# Side-chain changes in a minibinder against an actinomycete lipoprotein

The starting design was a three-helix minibinder of 68 residues, which lay with its first two helices against a lipoprotein from Actinomycetes. All structures and binding outcomes described here were computed, and none was measured experimentally.

Target sequence: MRTRATITLATAAALLALTACSSSDDKASSPTDPAPAKTTTPTPAETGALELTVRDYTEAYFKGDAKTAYGVLSKRCAGKVTEELFAATVRQAHTDYGAGHPATDVQADVSGDLARVTYKVEGLPKFDQESQPWAREGGTWKYDAC

Starting design: NPERRSLERFLDRIYRVLKSMNLTREEKDSIKASMDFIFAQPRQPFKEPESQEMLRKKHKQFDDFLSQ

This is the structural model for those sequences.
């Protein structure tokens, strides 16, 4: 049984170019120093956002809220599994273990838009996760362990 | 291990449904990718040899069917 996603094409923003300068001055001189390519030490806000998302994903997973959990998958992971089969898996986990198994002791090792996350699943130590990949896409952290 | 048996019954149910369908090649390819994803998930509760063997056998069973 398949549910077709409604394809809603973009909200067109009216654009006017009446004042656009048609030529740009080029600056040929550029610093020879390369900027650091990534942030090696995340801010507390960046780390907190990842930890919240890990907790939200884990909560949705054991609640059987497959739509929310699937929405946390990275584009790469979501391209590998259909929502229908992923949802069957999530609902089976809810049937087997019930809700109320939050992620705790979340430890994140963040490097730019990539992270490795270790955490416990309360009441289900067999589900504890070690060094699982997460990726930031469009400012939002995504589950990327696929 | 009741968790292993529950997962095995779940996988068996999926397999029986798929076998009963007239799947196109495109559908089989999509489902194969999904099953590969499902089998690749980190599954700490299933690290013991009996669980690993069960998962390997089921994965091969899906692969064989979906590759036909």
């Amino acid at each position: 049984m398949r549910t077709r996603a409604t394809i809603t094409l973009a909200t067109a923003a009216a654009l006017l170019a009446l004042t656009a300068c048609s030529s740009s001055d080029d600056k040929a001189s550029s610093p020879t120093d390369p900027a650091p390519a990534k942030t090696t030490t995340p801010t507390p806000a960046e780390t907190g956002a990842l930890e919240l998302t890990v907790r939200d994903y884990t909560e949705a997973y054991f609640k059987g809220d497959a739509k929310t959990a699937y929405g946390v998958l990275s584009k790469r992971c979501a391209g590998k599994v259909t929502e229908e089969l992923f949802a069957a898996t999530v609902r089976q986990a809810h049937t087997d273990y019930g809700a109320g198994h939050p992620a705790t002791d979340v430890q994140a090792d963040v490097s730019g838009d990539l992270a490795r996350v270790t955490y416990k699943v309360e009441g289900l130590p067999k589900f504890d996760q070690e060094s699982q990949p997460w990726a930031r896409e469009g400012g939002t952290w995504k589950y990327d362990a696929c | 291990n009741p968790e292993r048996r529950s997962l095995e019954r779940f996988l068996d149910r999926i397999y029986r449904v798929l076998k009963s369908m007239n799947l196109t090649r495109e559908e089989k390819d999509s489902i194969k990718a999904s099953m590969d994803f499902i089998f690749a998930q980190p599954r700490q509760p299933f690290k013991e040899p009996e669980s690993q063997e069960m998962l390997r056998k089921k994965h091969k069973q899906f692969d064989d069917f979906l590759s036909q």

On binder helix 1, Phe10 rested against target Ala88, Thr89 and Gln92, while Glu3 formed a salt bridge with target Lys126. On helix 2, Phe37 sat among target Cys77, Lys80, Val81, Phe86 and Cys146, flanked by hydrogen bonds from binder Ser34 and Gln41.

Each variant was made from, and compared with, the parent sequence, meaning the leading design at that point. Target residues are labelled as such; all others belong to the binder.

## 1. I38Y+P45Y

In helix 2, Ile38 grazed target Leu85 and Thr89, and Pro45 lay against target Lys126 and Phe127. In this model, I38Y+P45Y appeared to leave the binder far worse at binding. The variant could not be placed reliably, perhaps because tyrosine crowded position 38.

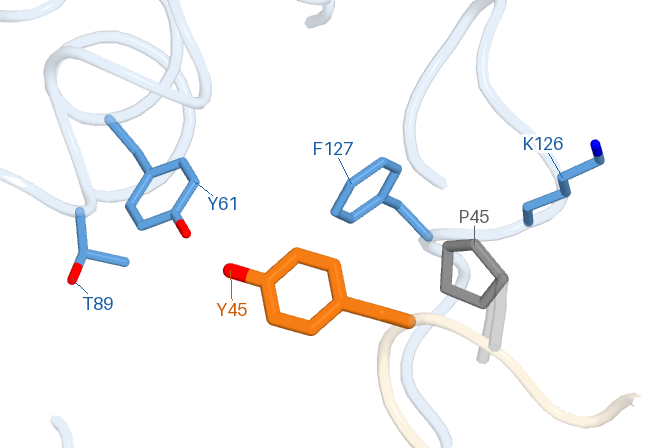
P45Y overlaid on the parent pose, with the old side chain gray, the new one orange, and target Tyr61, Thr89, Lys126 and Phe127 blue. The close-ups each come from a single predicted structure, whose polar contacts are dashed; the text counts only contacts that most of the models share.

## 2. S30T+A33S

Ser30 and Ala33, in helix 2, lightly contacted target Thr82 and Lys80, respectively. For the S30T+A33S variant, binding probably improved greatly, and it became the parent sequence. Ser33 hydrogen-bonded to the backbone of target Lys80, Thr30 remained marginal, and a shift brought Ile38 against target Leu85. The added hydroxyl may have anchored the helix, although neither change was tested alone.

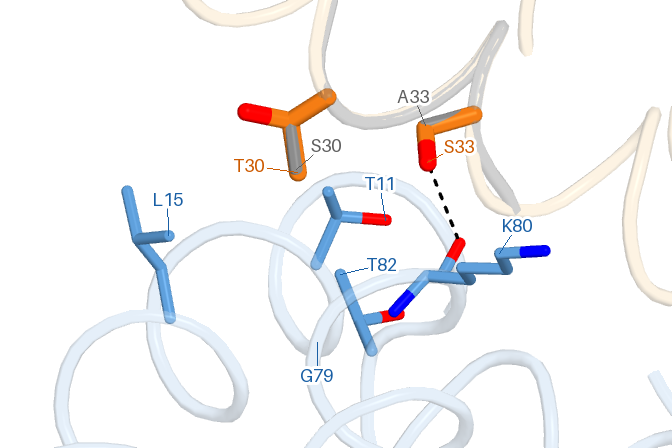
S30T+A33S near target Gly79, Lys80 and Thr82, with the old binder overlaid on the new pose.

## 3. F10S+V17L

In helix 1, Phe10 covered target Ala88, Thr89 and Gln92, while Val17 just reached target Thr8. I judged F10S+V17L a heavy loser for predicted binding. No dependable pose emerged, plausibly because serine could not cover the surface that the ring had buried.

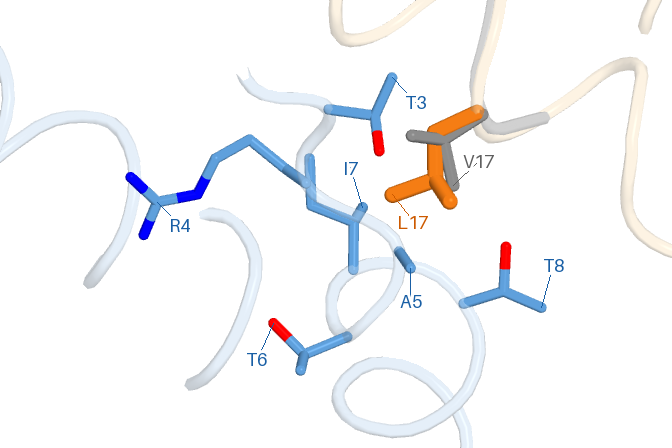
V17L overlaid on the parent pose, beside target Thr3 through Thr8.

## 4. S6A+F37Y

Ser6 hydrogen-bonded to target Gln92 and Asp96, and Phe37 filled the pocket around target Val81 and Phe86. In this model, S6A+F37Y appeared to weaken binding severely. The binder's placement was uncertain; either removing a bonding hydroxyl or pushing one into a nonpolar pocket could have been responsible.

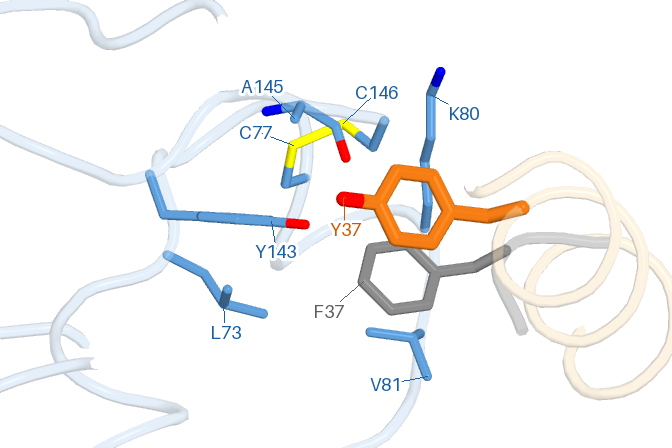
F37Y overlaid on the parent pose, among target Leu73, Cys77, Lys80, Val81 and Cys146.

## 5. F10T+I38H

Phe10 met target Ala88, Thr89 and Gln92, and Ile38 leaned on target Leu85. For the F10T+I38H variant, binding probably deteriorated sharply. There was no trustworthy pose, but both changes put polar groups where hydrophobic contact had likely been useful.

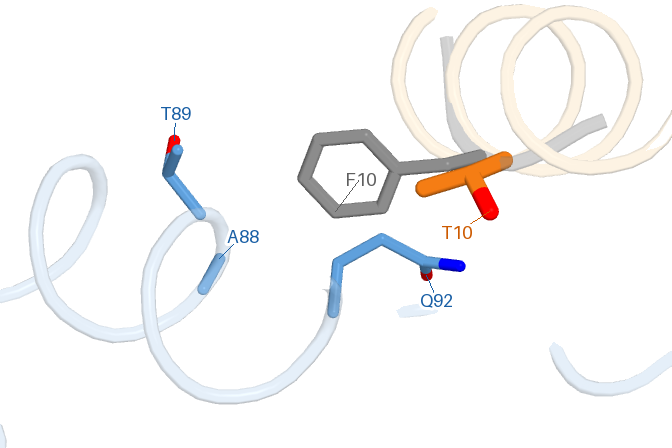
F10T overlaid on the parent pose, facing target Ala88, Thr89 and Gln92.

## 6. S6H+R43V

Ser6 bonded to target Gln92 and Asp96, whereas Arg43 in helix 2 had no lasting target contact. I counted S6H+R43V a major loser for predicted binding. The complex was poorly defined. Histidine may have been too bulky for the serine site, though an indirect role for Arg43 remained possible.

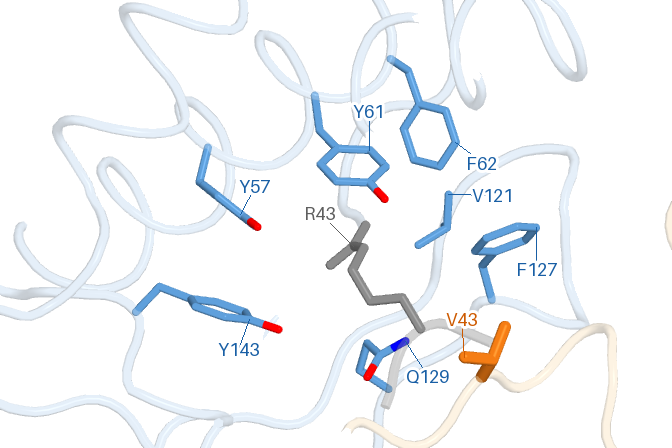
R43V overlaid on the parent pose, with target Tyr61, Phe127, Gln129 and Tyr143.

## 7. L18F+P45T

Leu18 in helix 1 made no consistent target contact, and Pro45 rested on target Lys126 and Phe127. In this model, L18F+P45T appeared to leave the binder far better at binding, and both changes were carried forward. Phe18 reached target Leu85, while Thr45 kept proline's partners. The binder shifted, giving up contacts with target Cys77, Gln132 and Tyr143. The larger ring may have added burial, or replacing proline may have relaxed helix 2.

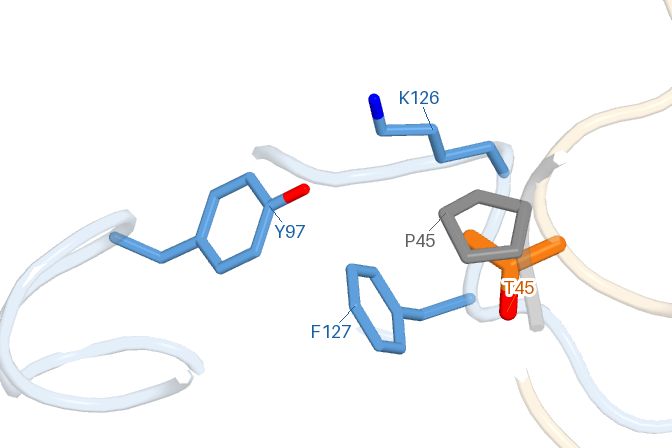
P45T beside target Tyr97, Lys126 and Phe127.

## 8. P42F+F65L

Neither Pro42 in helix 2 nor Phe65 in helix 3 steadily engaged the target. For the P42F+F65L variant, binding probably improved, making it the new parent sequence. In the adjusted pose, Phe42 met target Thr89 and Gln41 bonded to the backbone of target Ala145; Leu65 stayed uninvolved. Removing another proline may have helped the helix settle, although the two changes were not separated.

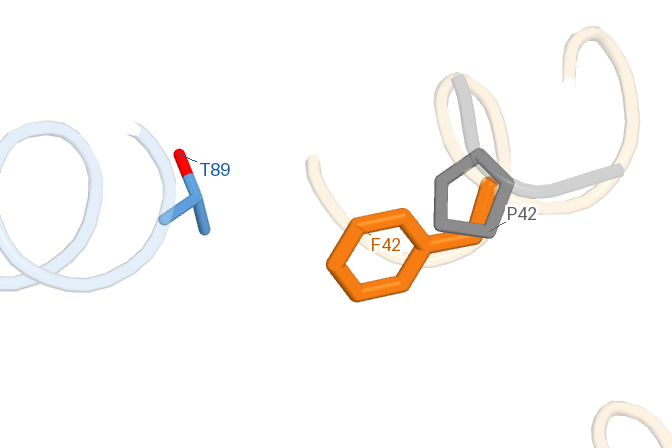
P42F beside target Thr89.

## 9. F18V+F42Q

Phe18 and Phe42 contacted target Leu85 and Thr89, respectively. I considered F18V+F42Q neutral for predicted binding, and the parent sequence was retained. Neither replacement held a target contact, and Ile38 moved off target Val81. This suggested that the earlier gains had not depended on these two rings.

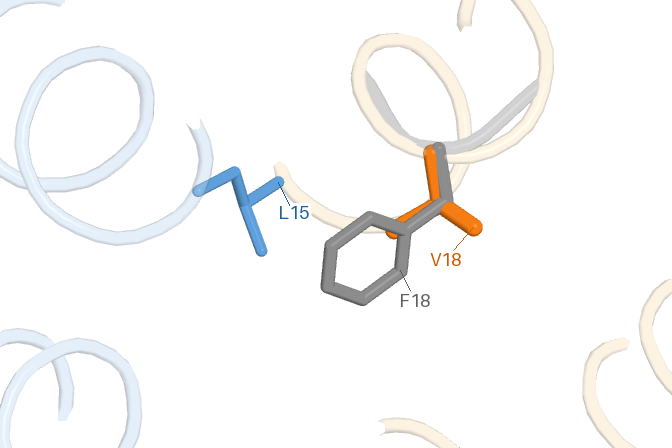
F18V with target Leu15, the old binder overlaid on the new pose.

## 10. S34Q+Q44Y

Ser34 nestled against target Val81 and Leu85 and bonded to the backbone of target Lys80 and Thr82; Gln44 bonded to target Gln129. In this model, S34Q+Q44Y appeared to leave binding much weaker. Gln34 added a hydrogen bond to target Thr82, and Tyr44 reached target Glu130 and Gln132. However, positions 33 and 34 lost their bonds to target Lys80, and Phe18 and Ile38 lost packing contacts. The longer glutamine may have levered helix 2 out of place.

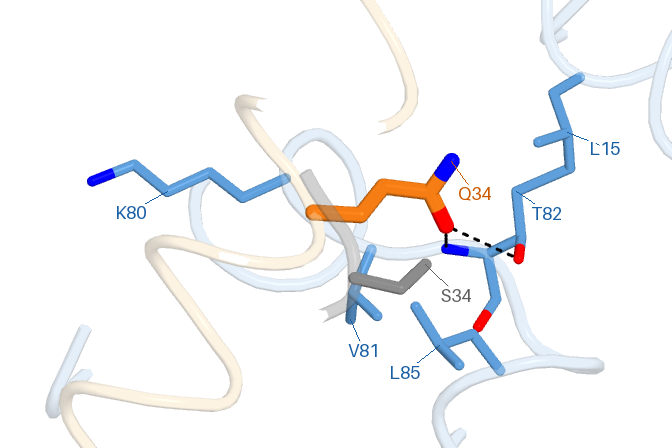
S34Q among target Lys80, Val81, Thr82 and Leu85.

## 11. F10D+T45V

Phe10 lay across target Ala88, Thr89 and Gln92, and Thr45 against target Lys126 and Phe127. For the F10D+T45V variant, binding probably fell steeply. No reliable arrangement was found. Burying a charge in place of the ring seemed a likelier cause than exchanging threonine for the similarly shaped valine.

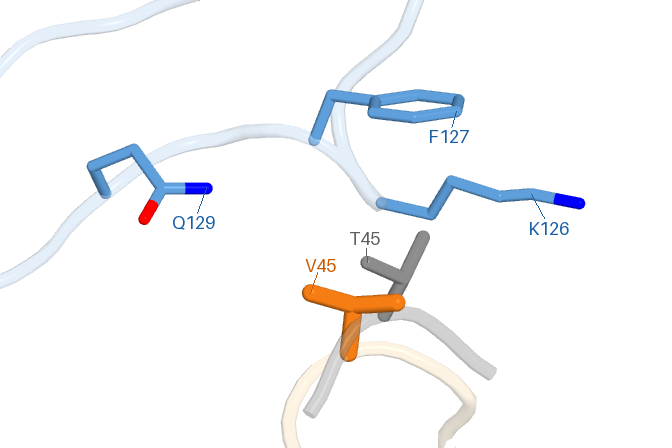
T45V overlaid on the parent pose, near target Lys126, Phe127 and Gln129.

## 12. V17A+E26K

Val17 brushed target Thr3, and Glu26 in helix 2 brushed target Thr11. I called V17A+E26K neutral for predicted binding, and it was not adopted. The pose moved and neither new residue maintained a contact, consistent with both positions being peripheral.

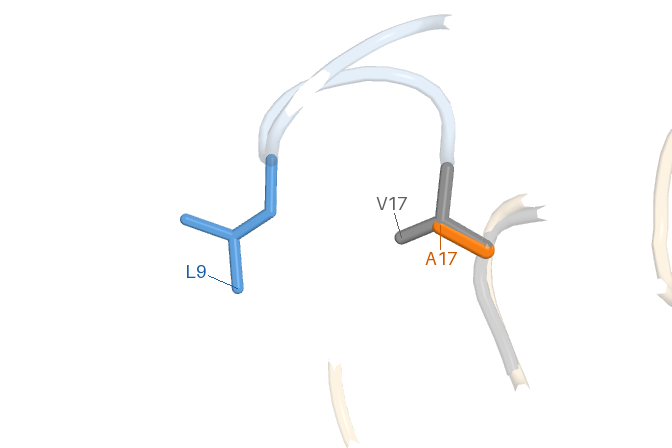
V17A with target Leu9, the old binder overlaid on the new pose.

## 13. F10M+F18H

Phe10 spanned target Ala88, Thr89 and Gln92, while Phe18 touched target Leu85. In this model, F10M+F18H appeared to leave binding no better or worse, so the parent sequence stood. After a shift, Met10 retained only target Gln92, and His18 skimmed target Leu85. Methionine was presumably large and nonpolar enough to stand in for the ring.

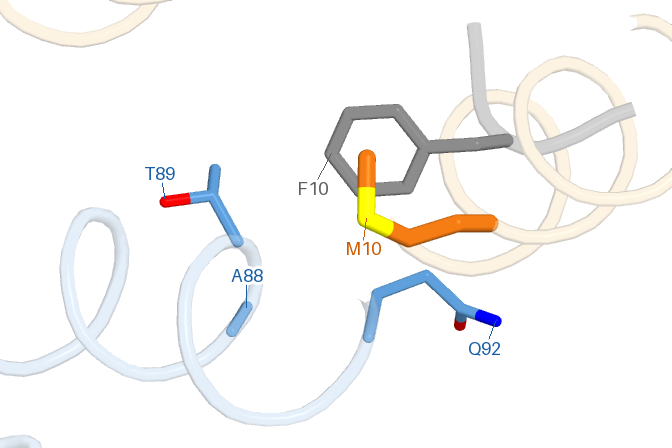
F10M facing target Ala88, Thr89 and Gln92.

## 14. Q44Y+T45F

At the end of helix 2, Gln44 bonded to target Gln129, and Thr45 contacted target Lys126 and Phe127. For the Q44Y+T45F variant, binding probably persisted unchanged, and neither change was kept. Tyr44 bonded to the backbone of target Glu130 and lay on target Gln132, while Phe45 met target Phe127 and Gln129. This end apparently accommodated rings by shifting, which pointed to S34Q as the liability in variant 10.

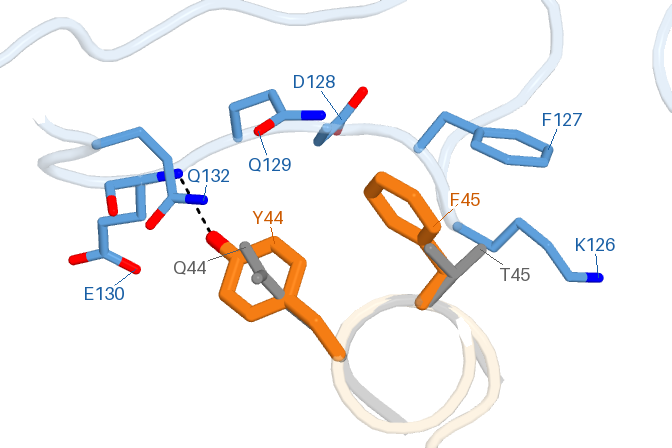
Q44Y+T45F beside target Lys126, Phe127, Gln129, Glu130 and Gln132.

## 15. F10Y+E26K

Phe10 sat on target Ala88, Thr89 and Gln92, and Glu26 scarcely reached target Thr11. I judged F10Y+E26K a loser for predicted binding. Tyr10 gained hydrogen bonds to target Ala88 and Thr89, but the binder moved and Ile38 lost target Thr89. Lys26 lacked a steady contact and had been tolerated in variant 12, so the tyrosine hydroxyl probably cost more than its bonds repaid.

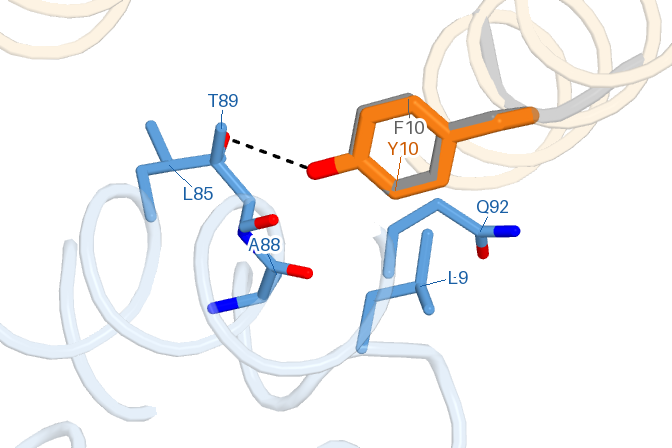
F10Y near target Leu85, Ala88, Thr89 and Gln92, with the old binder overlaid on the new pose.

## 16. E3D+E26Q

Glu3 paired with target Lys126 and lay against target Tyr97; Glu26 grazed target Thr11. In this model, E3D+E26Q appeared to leave binding about the same, and the parent sequence remained. Asp3 preserved both interactions in a shifted pose, while Gln26 faintly contacted target Thr19. Either acidic side chain seemed able to serve at position 3.

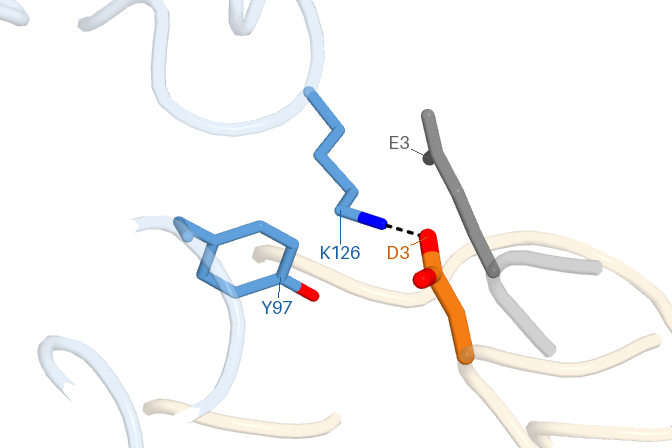
E3D beside target Tyr97 and Lys126.

## 17. M21L+I38E

Met21, in the loop after helix 1, contacted target Arg4, and Ile38 fitted against target Val81, Leu85 and Thr89. For the M21L+I38E variant, binding probably deteriorated greatly. Its position was unresolved, but a carboxylate would be expected to suit that largely nonpolar patch poorly.

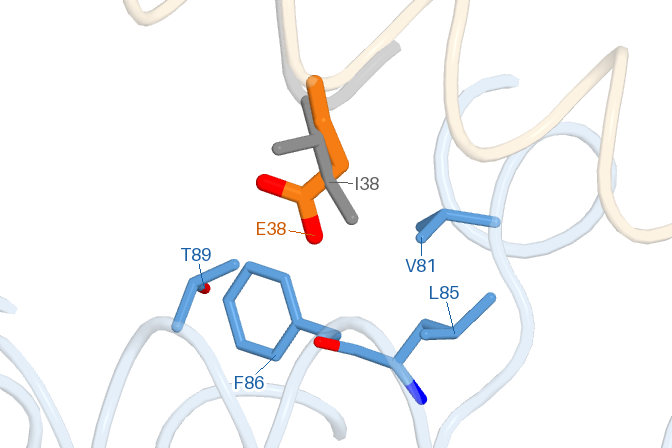
I38E overlaid on the parent pose, facing target Val81, Leu85, Phe86 and Thr89.

## 18. Q41V+Q44T

Gln41 hydrogen-bonded to target Tyr143 and the backbone of target Ala145, and Gln44 to target Gln129. I counted Q41V+Q44T a heavy loser for predicted binding. These bonds vanished as the pose changed, leaving Val41 without a stable partner and Thr44 just reaching target Lys126. Since position 44 had tolerated tyrosine, the loss of the Gln41 amide was the likelier cause.

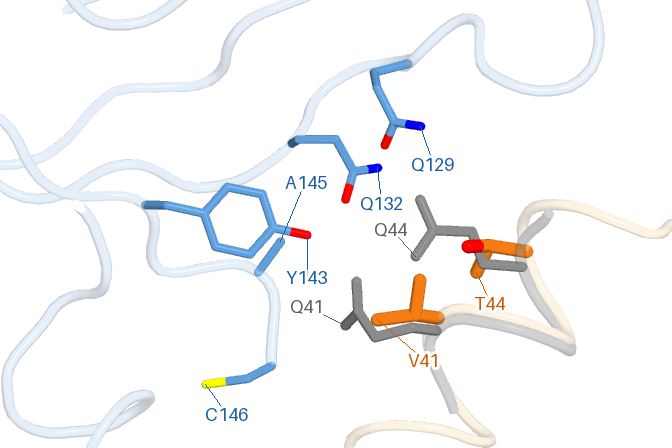
Q41V+Q44T with target Gln129, Gln132, Tyr143 and Ala145.

## 19. I31W+F37M

Ile31 in helix 2 had no persistent target contact, while Phe37 lay among target Lys80, Val81, Phe86 and Cys146. In this model, I31W+F37M appeared to leave the binder far worse at binding. Trp31 reached target Thr82 and Leu85, but Phe18 lost target Leu85, and Met37 kept the pocket contacts except target Phe86. Tryptophan may have displaced the binder, or methionine may have underfilled the pocket.

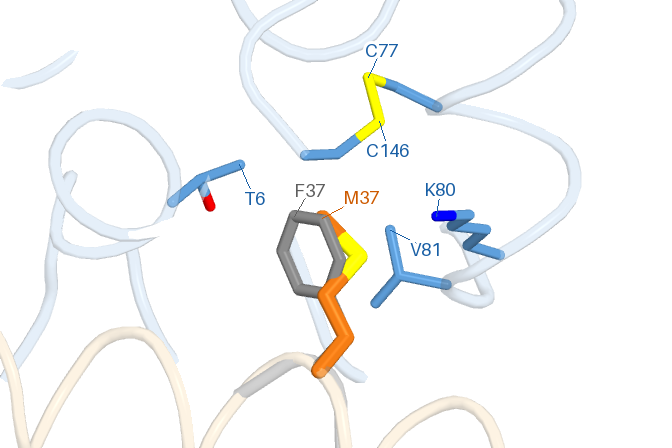
F37M among target Cys77, Lys80, Val81 and Cys146, with the old binder overlaid on the new pose.

## The final design and the target's preferences

The best design was variant 8, which carried L18F+S30T+A33S+P42F+P45T+F65L. It had a confidently modelled interface and was predicted to bind far better than the starting design.

Final sequence: NPERRSLERFLDRIYRVFKSMNLTREEKDTIKSSMDFIFAQFRQTFKEPESQEMLRKKHKQFDDLLSQ

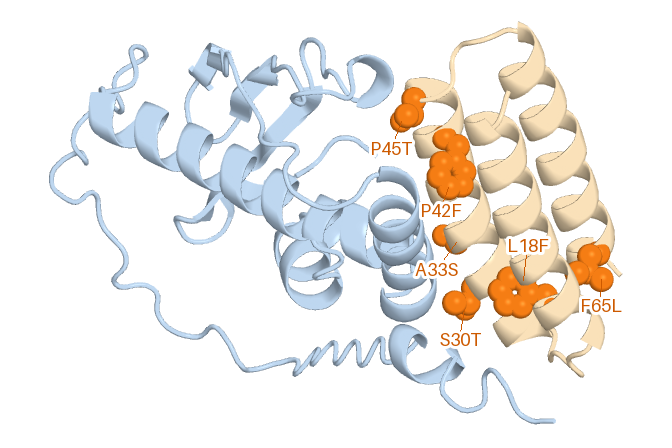
The final complex, with the target pale blue, the binder pale orange and the side chains that differ from the start as orange spheres.

The predictions favored a hydrophobic centre: phenylalanine or possibly methionine at position 10, phenylalanine at 37 beside target Val81 and Phe86, and isoleucine at 38 against target Leu85. Around it, they favored small hydrogen-bonding serines at 6, 33 and 34, glutamine at 41, and an acid at 3 facing target Lys126. Gains accompanied the replacement of proline at 42 and 45, whereas positions 18, 26 and 44 tolerated different side chains.

Because changes came in pairs, these assignments remained inferences. With that reservation, the predictions argued against small or polar residues at 10, polar or charged ones at 38, extra bulk at 34, and replacing Ser6, Phe37 or Gln41.